Nanobody designs against a bacterial HicB family protein

Target, a HicB family protein: MMRYRGYEARVEPDPRAGILHGEVVGIRDVITFQAESADQIEQAFHDSVDYYLGFCRRRGEHPETPGQ

Starting nanobody, numbered sequentially along the chain: QVQLVETGGGLVQPGGSLRLSCAASGFDISGYAFGWARQVPGKGLEWVSYIRGSTFFLYQDSVKGRFTISRDNAKSTVYLQMNSLKPEDTAVYYCATEELEELGDSSIVSWGQGTQVTVSS

This is the structural model for those sequences.
Amino acid sequence: MMRYRGYEARVEPDPRAGILHGEVVGIRDVITFQAESADQIEQAFHDSVDYYLGFCRRRGEHPETPGQ
Amino acid sequence: QVQLVETGGGLVQPGGSLRLSCAASGFDISGYAFGWARQVPGKGLEWVSYIRGSTFFLYQDSVKGRFTISRDNAKSTVYLQMNSLKPEDTAVYYCATEELEELGDSSIVSWGQGTQVTVSS
């Protein structure tokens, strides 16, 4: 389980697509991300959290926080 | 300039499926993020889904498990696959694009004119 800025994500391989698939856990909205390698998936997770927070700010919405 | 055209709307029964397309012209979409928003009659605009690059996907809780956003950069097209449609999904669906920027400082570059989705018996 990866952690970044208070968020957690799980990662599962998708062998048919040749990628790794990640999903942020503990929130109602769905945030997923993908990458082709283990090196790239951690960066994709960090980027995804940063993008989500920016998305919420641009829309004037409070981001969900896991366990809140 | 940047132009977005939504297609694929229509009338469908509850439980049905539609695939919306957002055709982009005037730019290379690989450097842009895209989103779908919808306007229910008499209500404001609400976001539905968002895709950044090929690696980040966001869905509003109300559509999770039913809608899938995707993109085909070679065809300059973004898609919204909508399954298990409900009457409350009835809305005009708009595609929007944002230039990719660092954390939180992107701005919407363009919107399409919208495509009507009606879910009714």
């Amino acid at each position: 389980m990866m952690r970044y800025r208070g968020y957690e994500a799980r990662v599962e391989p998708d062998p048919r697509a040749g990628i790794l698939h990640g999903e942020v856990v503990g929130i109602r909205d769905v945030i997923t991300f993908q990458a082709e390698s283990a090196d790239q998936i951690e960066q994709a997770f960090h980027d995804s959290v940063d993008y989500y927070l920016g998305f919420c700010r641009r829309r004037g919405e409070h981001p969900e926080t896991p366990g809140q | 300039q940047v132009q977005l055209v939504e297609t694929g709307g229509g009338l469908v029964q509850p439980g049905g499926s539609l695939r919306l397309s957002c055709a982009a012209s005037g730019f290379d979409i690989s450097g842009y993020a895209f989103g779908w928003a919808r306007q229910v009659p008499g209500k404001g605009l609400e976001w539905v889904s968002y895709i950044r690059g090929s690696t980040f996907f966001l869905y509003q809780d109300s559509v999770k498990g039913r809608f899938t956003i995707s993109r085909d950069n070679a065809k300059s097209t973004v898609y919204l696959q909508m399954n298990s449609l409900k009457p409350e999904d009835t809305a005009v669906y708009y595609c929007a694009t944002e230039e990719l920027e660092e954390l939180g400082d992107s701005s919407i570059v363009s919107w399409g004119q919208g495509t009507q989705v009606t879910v009714s018996s």

All structures and binding outcomes here are predictions, with no experimental measurement behind them.

1. The edit F57V, in CDR2, was expected to reduce affinity. The binder's F57 had made a backbone hydrogen bond with T32 on a target strand while resting against target Q34. Valine kept the bond but lost the Q34 contact, which suggests that the larger side chain added something to the backbone pairing. The starting design remained the incumbent.

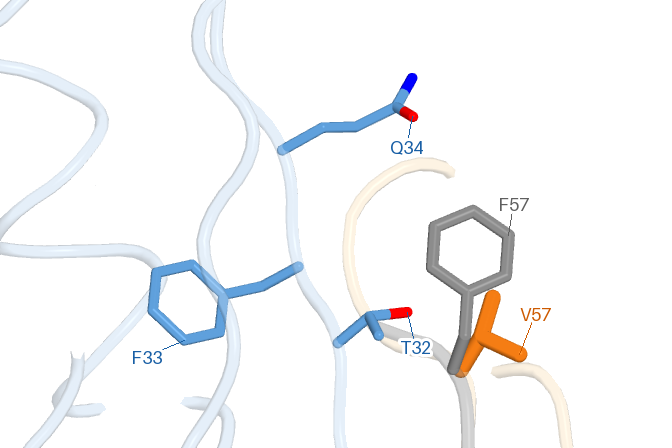
F57V beside target T32, F33 and Q34, with the old side chain in gray, the new one in orange and target residues in blue. Dashes in these pictures mark polar contacts in a single prediction; the description keeps to bonds found in a majority of the models.

2. For R52D/G104D, in CDR2 and CDR3, the prediction was reduced affinity. The binder's R52 had lain against Y51 on a target helix and hydrogen-bonded to it, whereas the short aspartate held no steady contact. Position 104 went from grazing target R58 to grazing R57. Binder Y50 and E98 gained hydrogen bonds to Y51, but framework W47 lost its bond to target E61. Neither edit was kept.

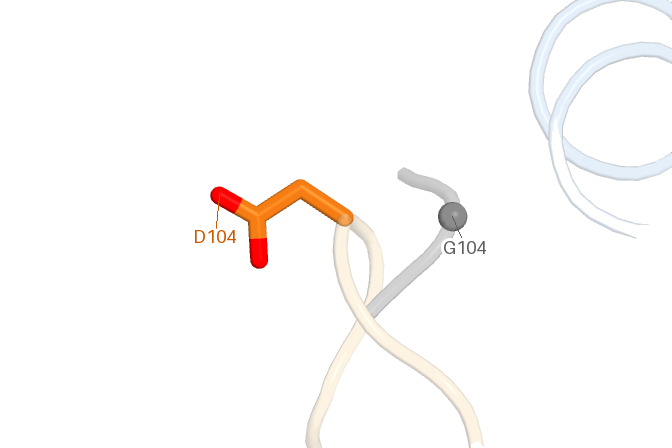
G104D, with the old binder laid onto the new pose and no target residue near enough to be drawn.

3. Y59R, in CDR2, was expected to reduce affinity sharply. The binder's Y59 had paired its backbone with target V30 and leaned on that residue, and the mutant could not be placed on the target with confidence. Arginine can make the same backbone bond in principle, so the tyrosine side chain may have helped hold the pairing in place. The incumbent stood.

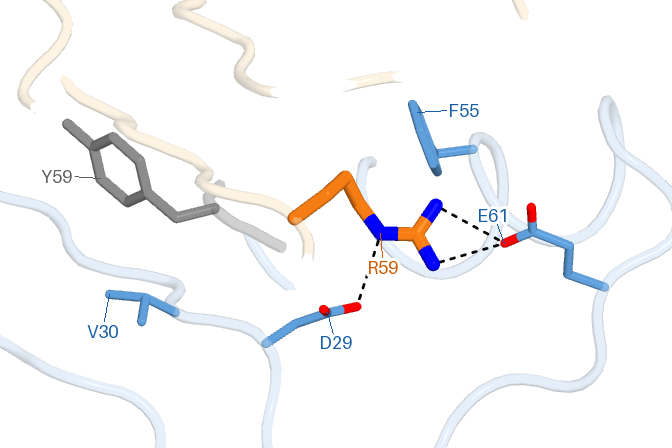
Y59R with target D29, V30, F55 and E61.

4. G104D alone was expected to enhance affinity greatly, and this mutant became the incumbent. The contacts explained little of the gain. Glycine had only brushed target R58, the aspartate had no steady partner, and the one addition was a hydrogen bond from binder E98 to target Y51. Extra negative charge near target R57 and R58 may have helped, as may a less flexible CDR3. The result also pointed to R52D as the harmful edit in mutant 2.

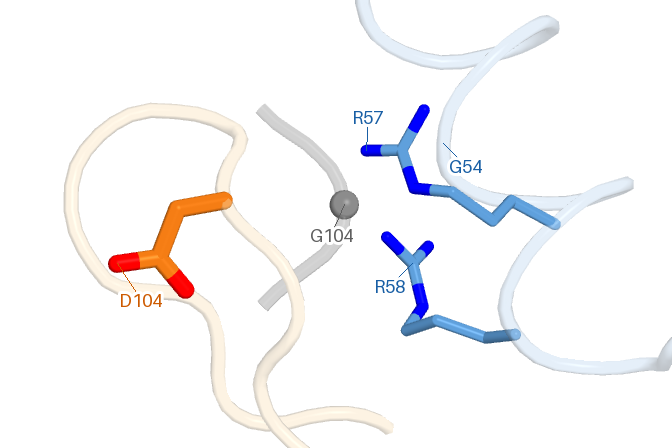
G104D near target G54, R57 and R58.

5. With L103Y/D105K, both in CDR3, affinity was expected to fall. Neither leucine nor tyrosine at binder position 103 engaged the target steadily. D105, however, had formed a salt bridge with target R57, and lysine made no lasting contact. Binder S106 gained a hydrogen bond to target R58, while A33 and E98 lost their contacts with target Y51. Placing a positive charge beside arginines was the likelier cause, though it was not tested alone. Both edits were dropped.

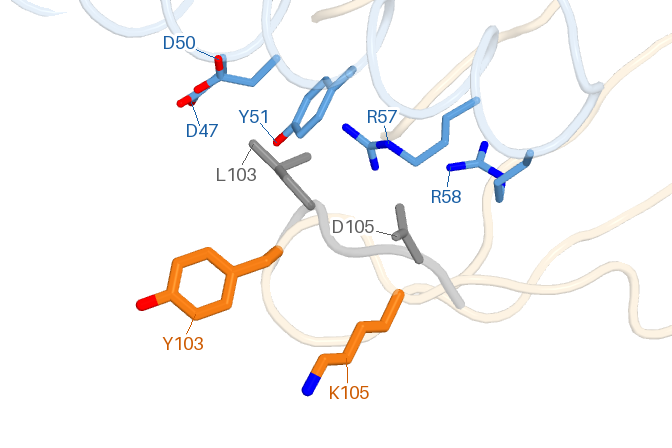
L103Y/D105K with target D47, D50, Y51, R57 and R58.

6. The CDR2 pair Y50V/L58K was expected to reduce affinity. Valine kept the binder's contact with target F55 and added one with Y51. L58 had sat against target Y52 and F55; lysine left F55, touched I31 and Y52, and formed a salt bridge with D29. In the framework, W47 lost its contacts with target D29 and E61, and K64 lost its bond to the target R28 backbone. The new salt bridge apparently could not offset these losses, and the incumbent was retained.

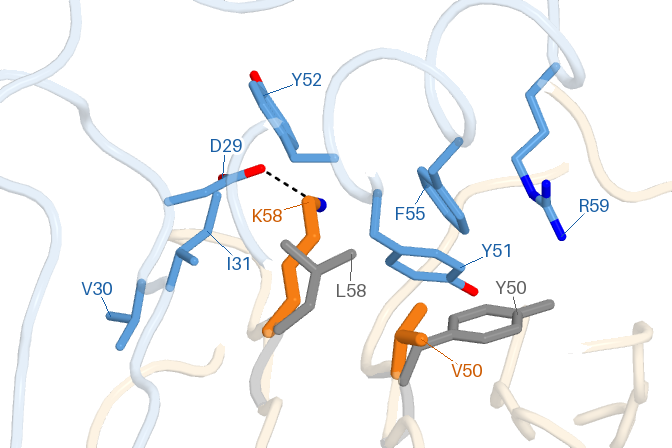
Y50V/L58K among target D29, V30, I31, Y51, Y52, F55 and R59.

7. R52V/S54D, also in CDR2, was expected to leave affinity about unchanged. Valine lay against target Y51 as the arginine had, and D54 preserved the backbone hydrogen bond to target Q34. Binder Y50 and L103 picked up target R58, and F56 reached target Y52, while A33 and E98 let go of Y51. Position 52 thus seemed able to do without its positive charge. The pair was not carried forward.

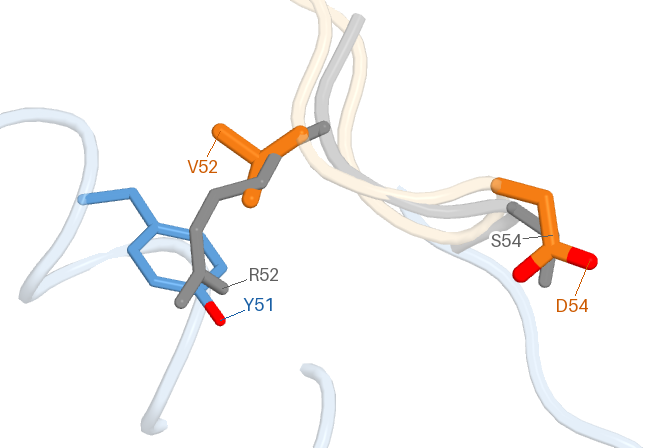
R52V/S54D with target Y51.

8. L103H/D105L lowered the expected affinity. Histidine at binder position 103 found no steady partner, just as leucine had found none. At 105, the salt bridge with target R57 gave way to a nonpolar contact with R58. As in mutant 5, removal of the acid accompanied a poorer prediction, although again a second edit was present. The incumbent stayed.

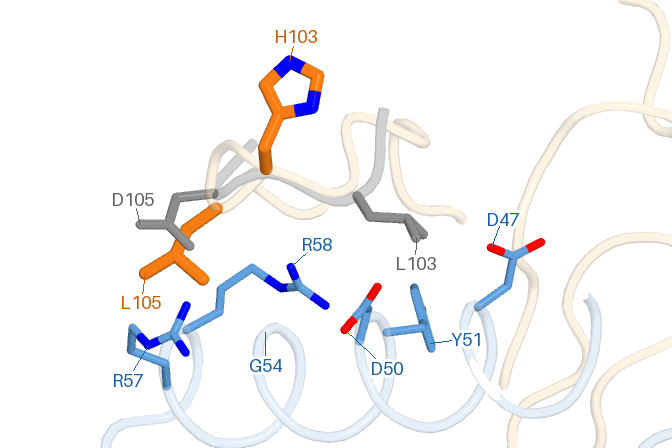
L103H/D105L with target D47, D50, Y51, G54, R57 and R58.

9. F56I/L103M, in CDR2 and CDR3, was expected to enhance affinity and became the incumbent, with G104D retained. The binder's F56 had touched target I31, S48 and Y51. Isoleucine settled against the helix at D47 and S48, and binder L58 gained contacts with I31 and Y51. The smaller residue may have made room for its neighbor to fit between the target's strand and helix. M103 had no steady contact, but the two edits were not separated, so neither could take sole credit.

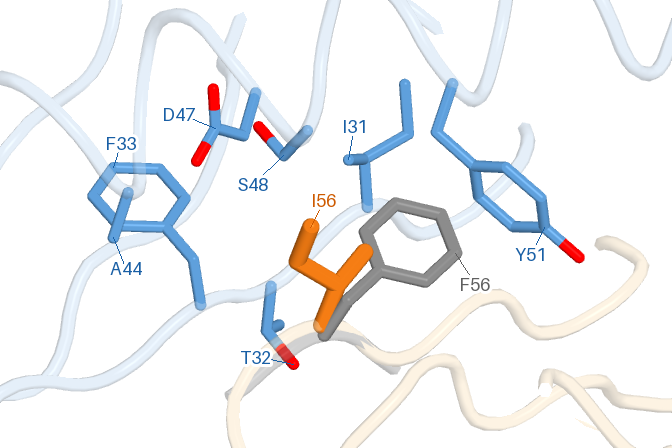
F56I with target I31, T32, F33, A44, D47, S48 and Y51.

10. For F57G/Y59V, a large reduction in affinity was expected. The two original CDR2 residues had paired their backbones with target T32 and V30, and their side chains had covered Q34 and V30. With both rings removed, no reliable binding pose emerged. Each position had already proved sensitive alone, and glycine may also have loosened the binder's strand. Neither edit was adopted.

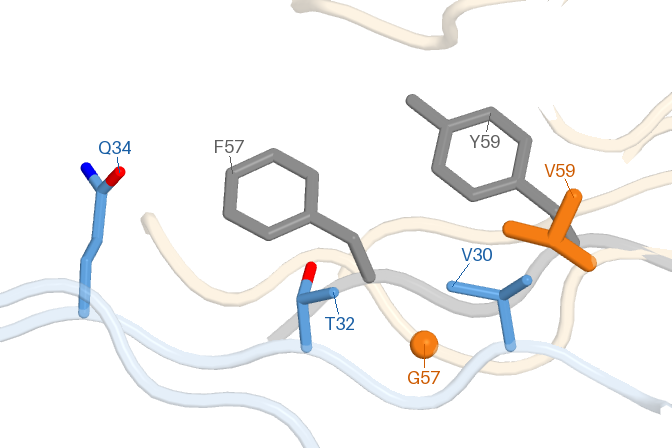
F57G/Y59V, laid onto the earlier design's pose, with target V30, T32 and Q34.

11. Y50W/R52P made little difference to the expected affinity. Tryptophan kept the contact with target F55 and both touched and hydrogen-bonded to Y51, while proline maintained position 52's contact with Y51. Binder D61 gained a salt bridge with target R28, and L100 reached target R58. Against that, binder S54 and K64 lost their hydrogen bonds to target Q34 and R28. The gains and losses seemed to cancel, and the incumbent was kept.

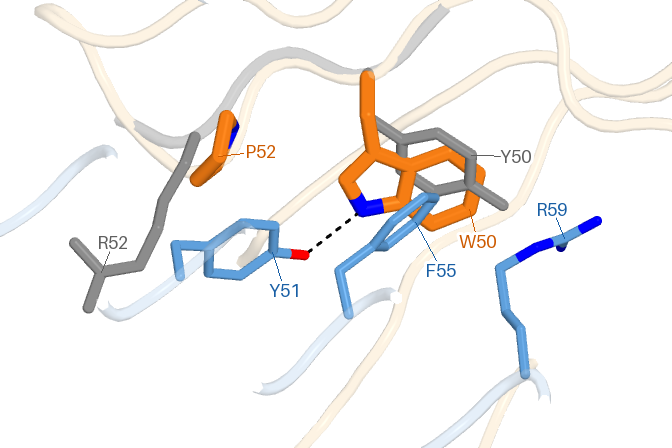
Y50W/R52P beside target Y51, F55 and R59.

12. The edit I56V was expected to have essentially no effect on affinity. Valine rested against target D47 and S48 just as isoleucine had. Both are branched, nonpolar side chains, and the extra carbon of isoleucine appeared to matter little here. The incumbent kept I56.

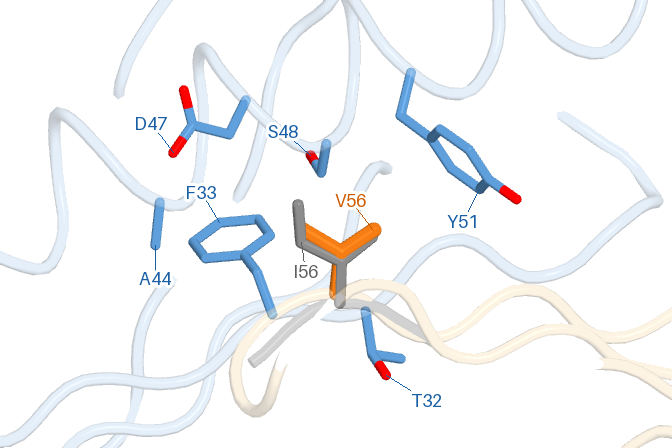
I56V with target T32, F33, A44, D47, S48 and Y51.

13. I56N was expected to reduce affinity. Asparagine still touched target D47 and S48, and it added hydrogen bonds to S48 and the backbone of A44. Binder F57 gained a contact with target T32, while K64 lost its bond to the target R28 backbone. A polar group must shed water to enter an interface, and the new bonds may not have repaid that cost. Isoleucine stayed.

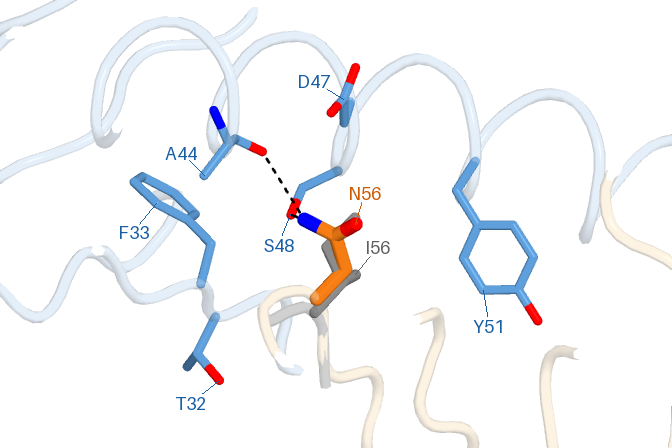
I56N with target T32, F33, A44, D47, S48 and Y51.

14. With Y59K, the expected affinity dropped steeply. Lysine formed salt bridges with target D29 and E61, but the backbone pairing and side-chain contact with V30 disappeared, and the binder shifted. Binder W47 lost its contacts with those same two acids, S54 rearranged its bonding to target Q34, and Y50 met target Y51. Complementary charge was apparently a poor substitute for the original strand alignment. The edit was discarded.

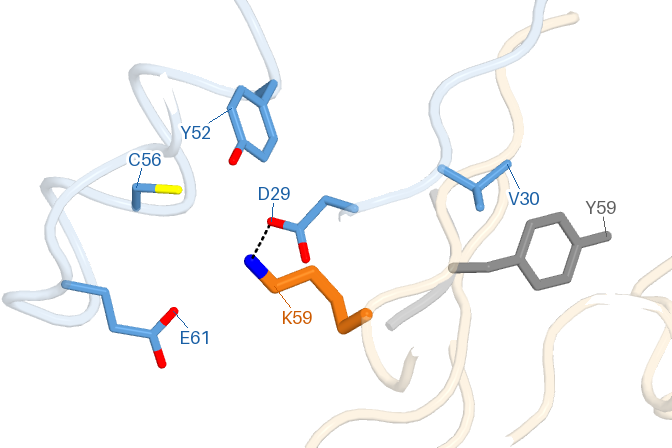
Y59K with target D29, V30, Y52, C56 and E61.

15. R52Y/E98W, in CDR2 and CDR3, was expected to reduce affinity substantially. Tyrosine at 52 kept the contact with target Y51. The binder's E98 had made a salt bridge with target R58 and a hydrogen bond with Y51, and tryptophan traded both for contact with F55. Binder I56 and M103 reached Y51, but A33 lost it, and W47 lost target D29 and E61. The missing acid and crowding by two large rings were both plausible causes. The incumbent was unchanged.

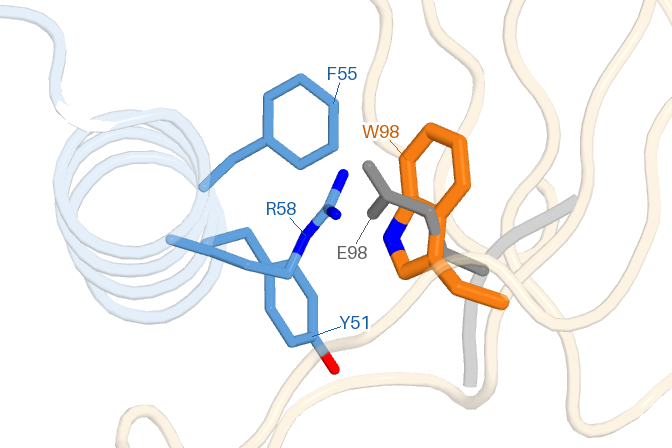
E98W with target Y51, F55 and R58.

16. The prediction for Y50N/F57V was a severe reduction in affinity. The binder's Y50 had lain against target F55, and F57 had paired with target T32 and covered Q34. The mutant had no dependable pose. F57V had been less damaging alone in the starting design, so losing a second aromatic contact may have compounded the harm. Both edits were set aside.

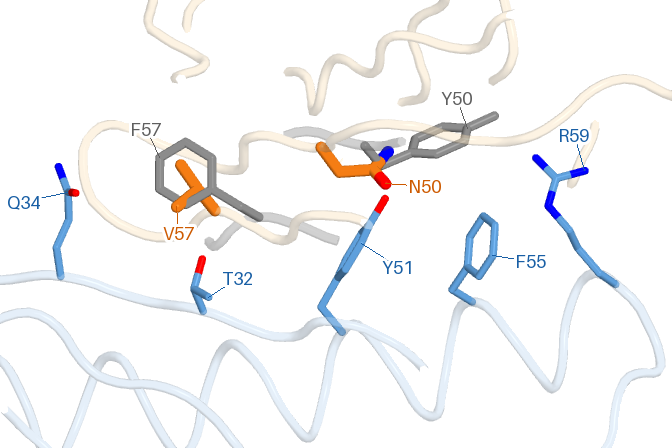
Y50N/F57V with target T32, Q34, Y51, F55 and R59.

17. R52V/S106Y, in CDR2 and CDR3, was expected to enhance affinity, and the mutant took over as incumbent. Valine preserved the contact with target Y51. The binder's S106 had no steady partner in the previous incumbent, whereas tyrosine reached both Y51 and R58, a fitting place for a ring that can lie against aromatic and arginine side chains. R52V had been part of a neutral pair in mutant 7, making S106Y the likelier contributor, but it was not tested alone.

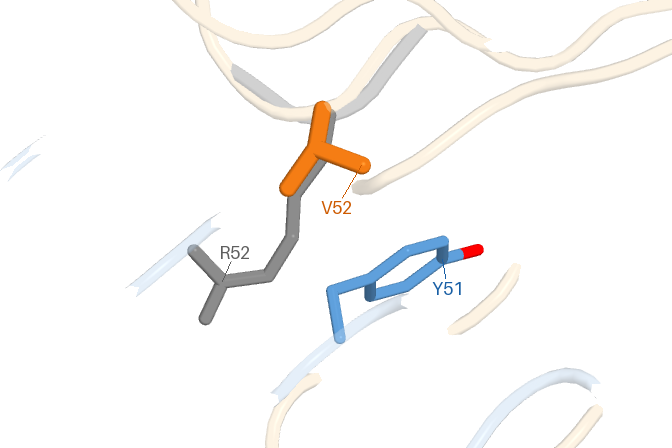
R52V beside target Y51.

18. Y59L/D105N was expected to reduce affinity. Leucine gave up the pairing with target V30 and lay against D29 and F55 instead. The binder's D105 had formed salt bridges with target R57 and R58, while asparagine made only a hydrogen bond to R57. The pose moved: binder Y50 gained a bond to target R58 and S54 made new contacts with target Q34, but A33 lost target Y51 and W47 lost target D29 and E61. Either edit could have been responsible, and neither was kept.

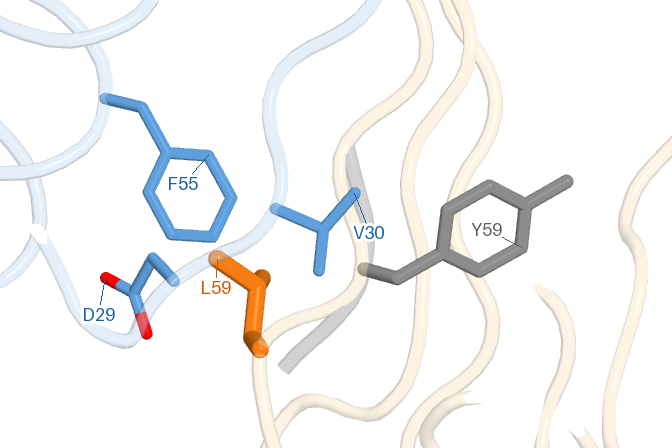
Y59L with target D29, V30 and F55.

The best design overall was mutant 17, carrying R52V/F56I/L103M/G104D/S106Y. Its interface was modelled with confidence, and it was expected to enhance affinity greatly over the start.

Final sequence: QVQLVETGGGLVQPGGSLRLSCAASGFDISGYAFGWARQVPGKGLEWVSYIVGSTIFLYQDSVKGRFTISRDNAKSTVYLQMNSLKPEDTAVYYCATEELEEMDDYSIVSWGQGTQVTVSS

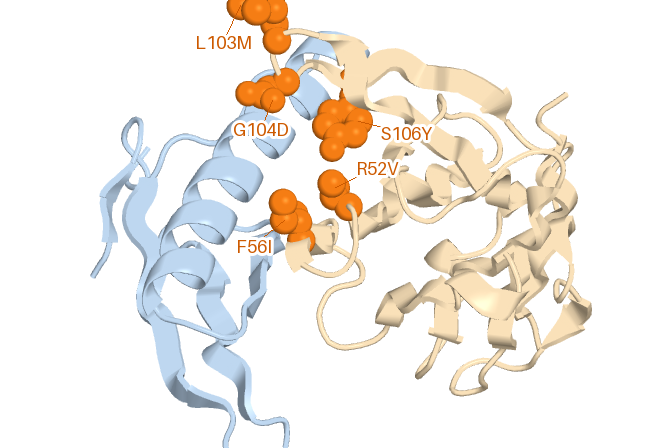
The whole final complex, with the target in pale blue, the binder in pale orange and the side chains that differ from the start as orange spheres.

The predictions favored, first, an intact backbone pairing of binder T55, F57 and Y59 with target Q34, T32 and V30, with aromatic side chains at 57 and 59. Every mutant that replaced Y59 lost that residue's pairing or had no reliable pose, and every one that shrank F57 fared worse. Framework W47, D61 and K64 extended this surface over target R28, D29, V30 and E61.

Against the target helix, the predictions favored mostly nonpolar contact: isoleucine or valine at binder position 56 for D47 and S48, leucine at 58 for I31, Y51 and F55, and a ring at 50 for F55. Valine at 52 was enough to meet target Y51, while aspartate there appeared harmful.

Near target R57, R58 and R59, the favored CDR3 was acidic. E98 and D105 supplied salt bridges, although they were only ever replaced alongside other edits, and D104 gave a large predicted gain without a steady contact. Y106 added a ring against target Y51 and R58, while position 103 showed no clear preference. The predictions argued against removing these acids, and against new hydrogen bonds or salt bridges gained at the cost of nonpolar contact or strand pairing, as seen with N56, K58 and K59 in the binder.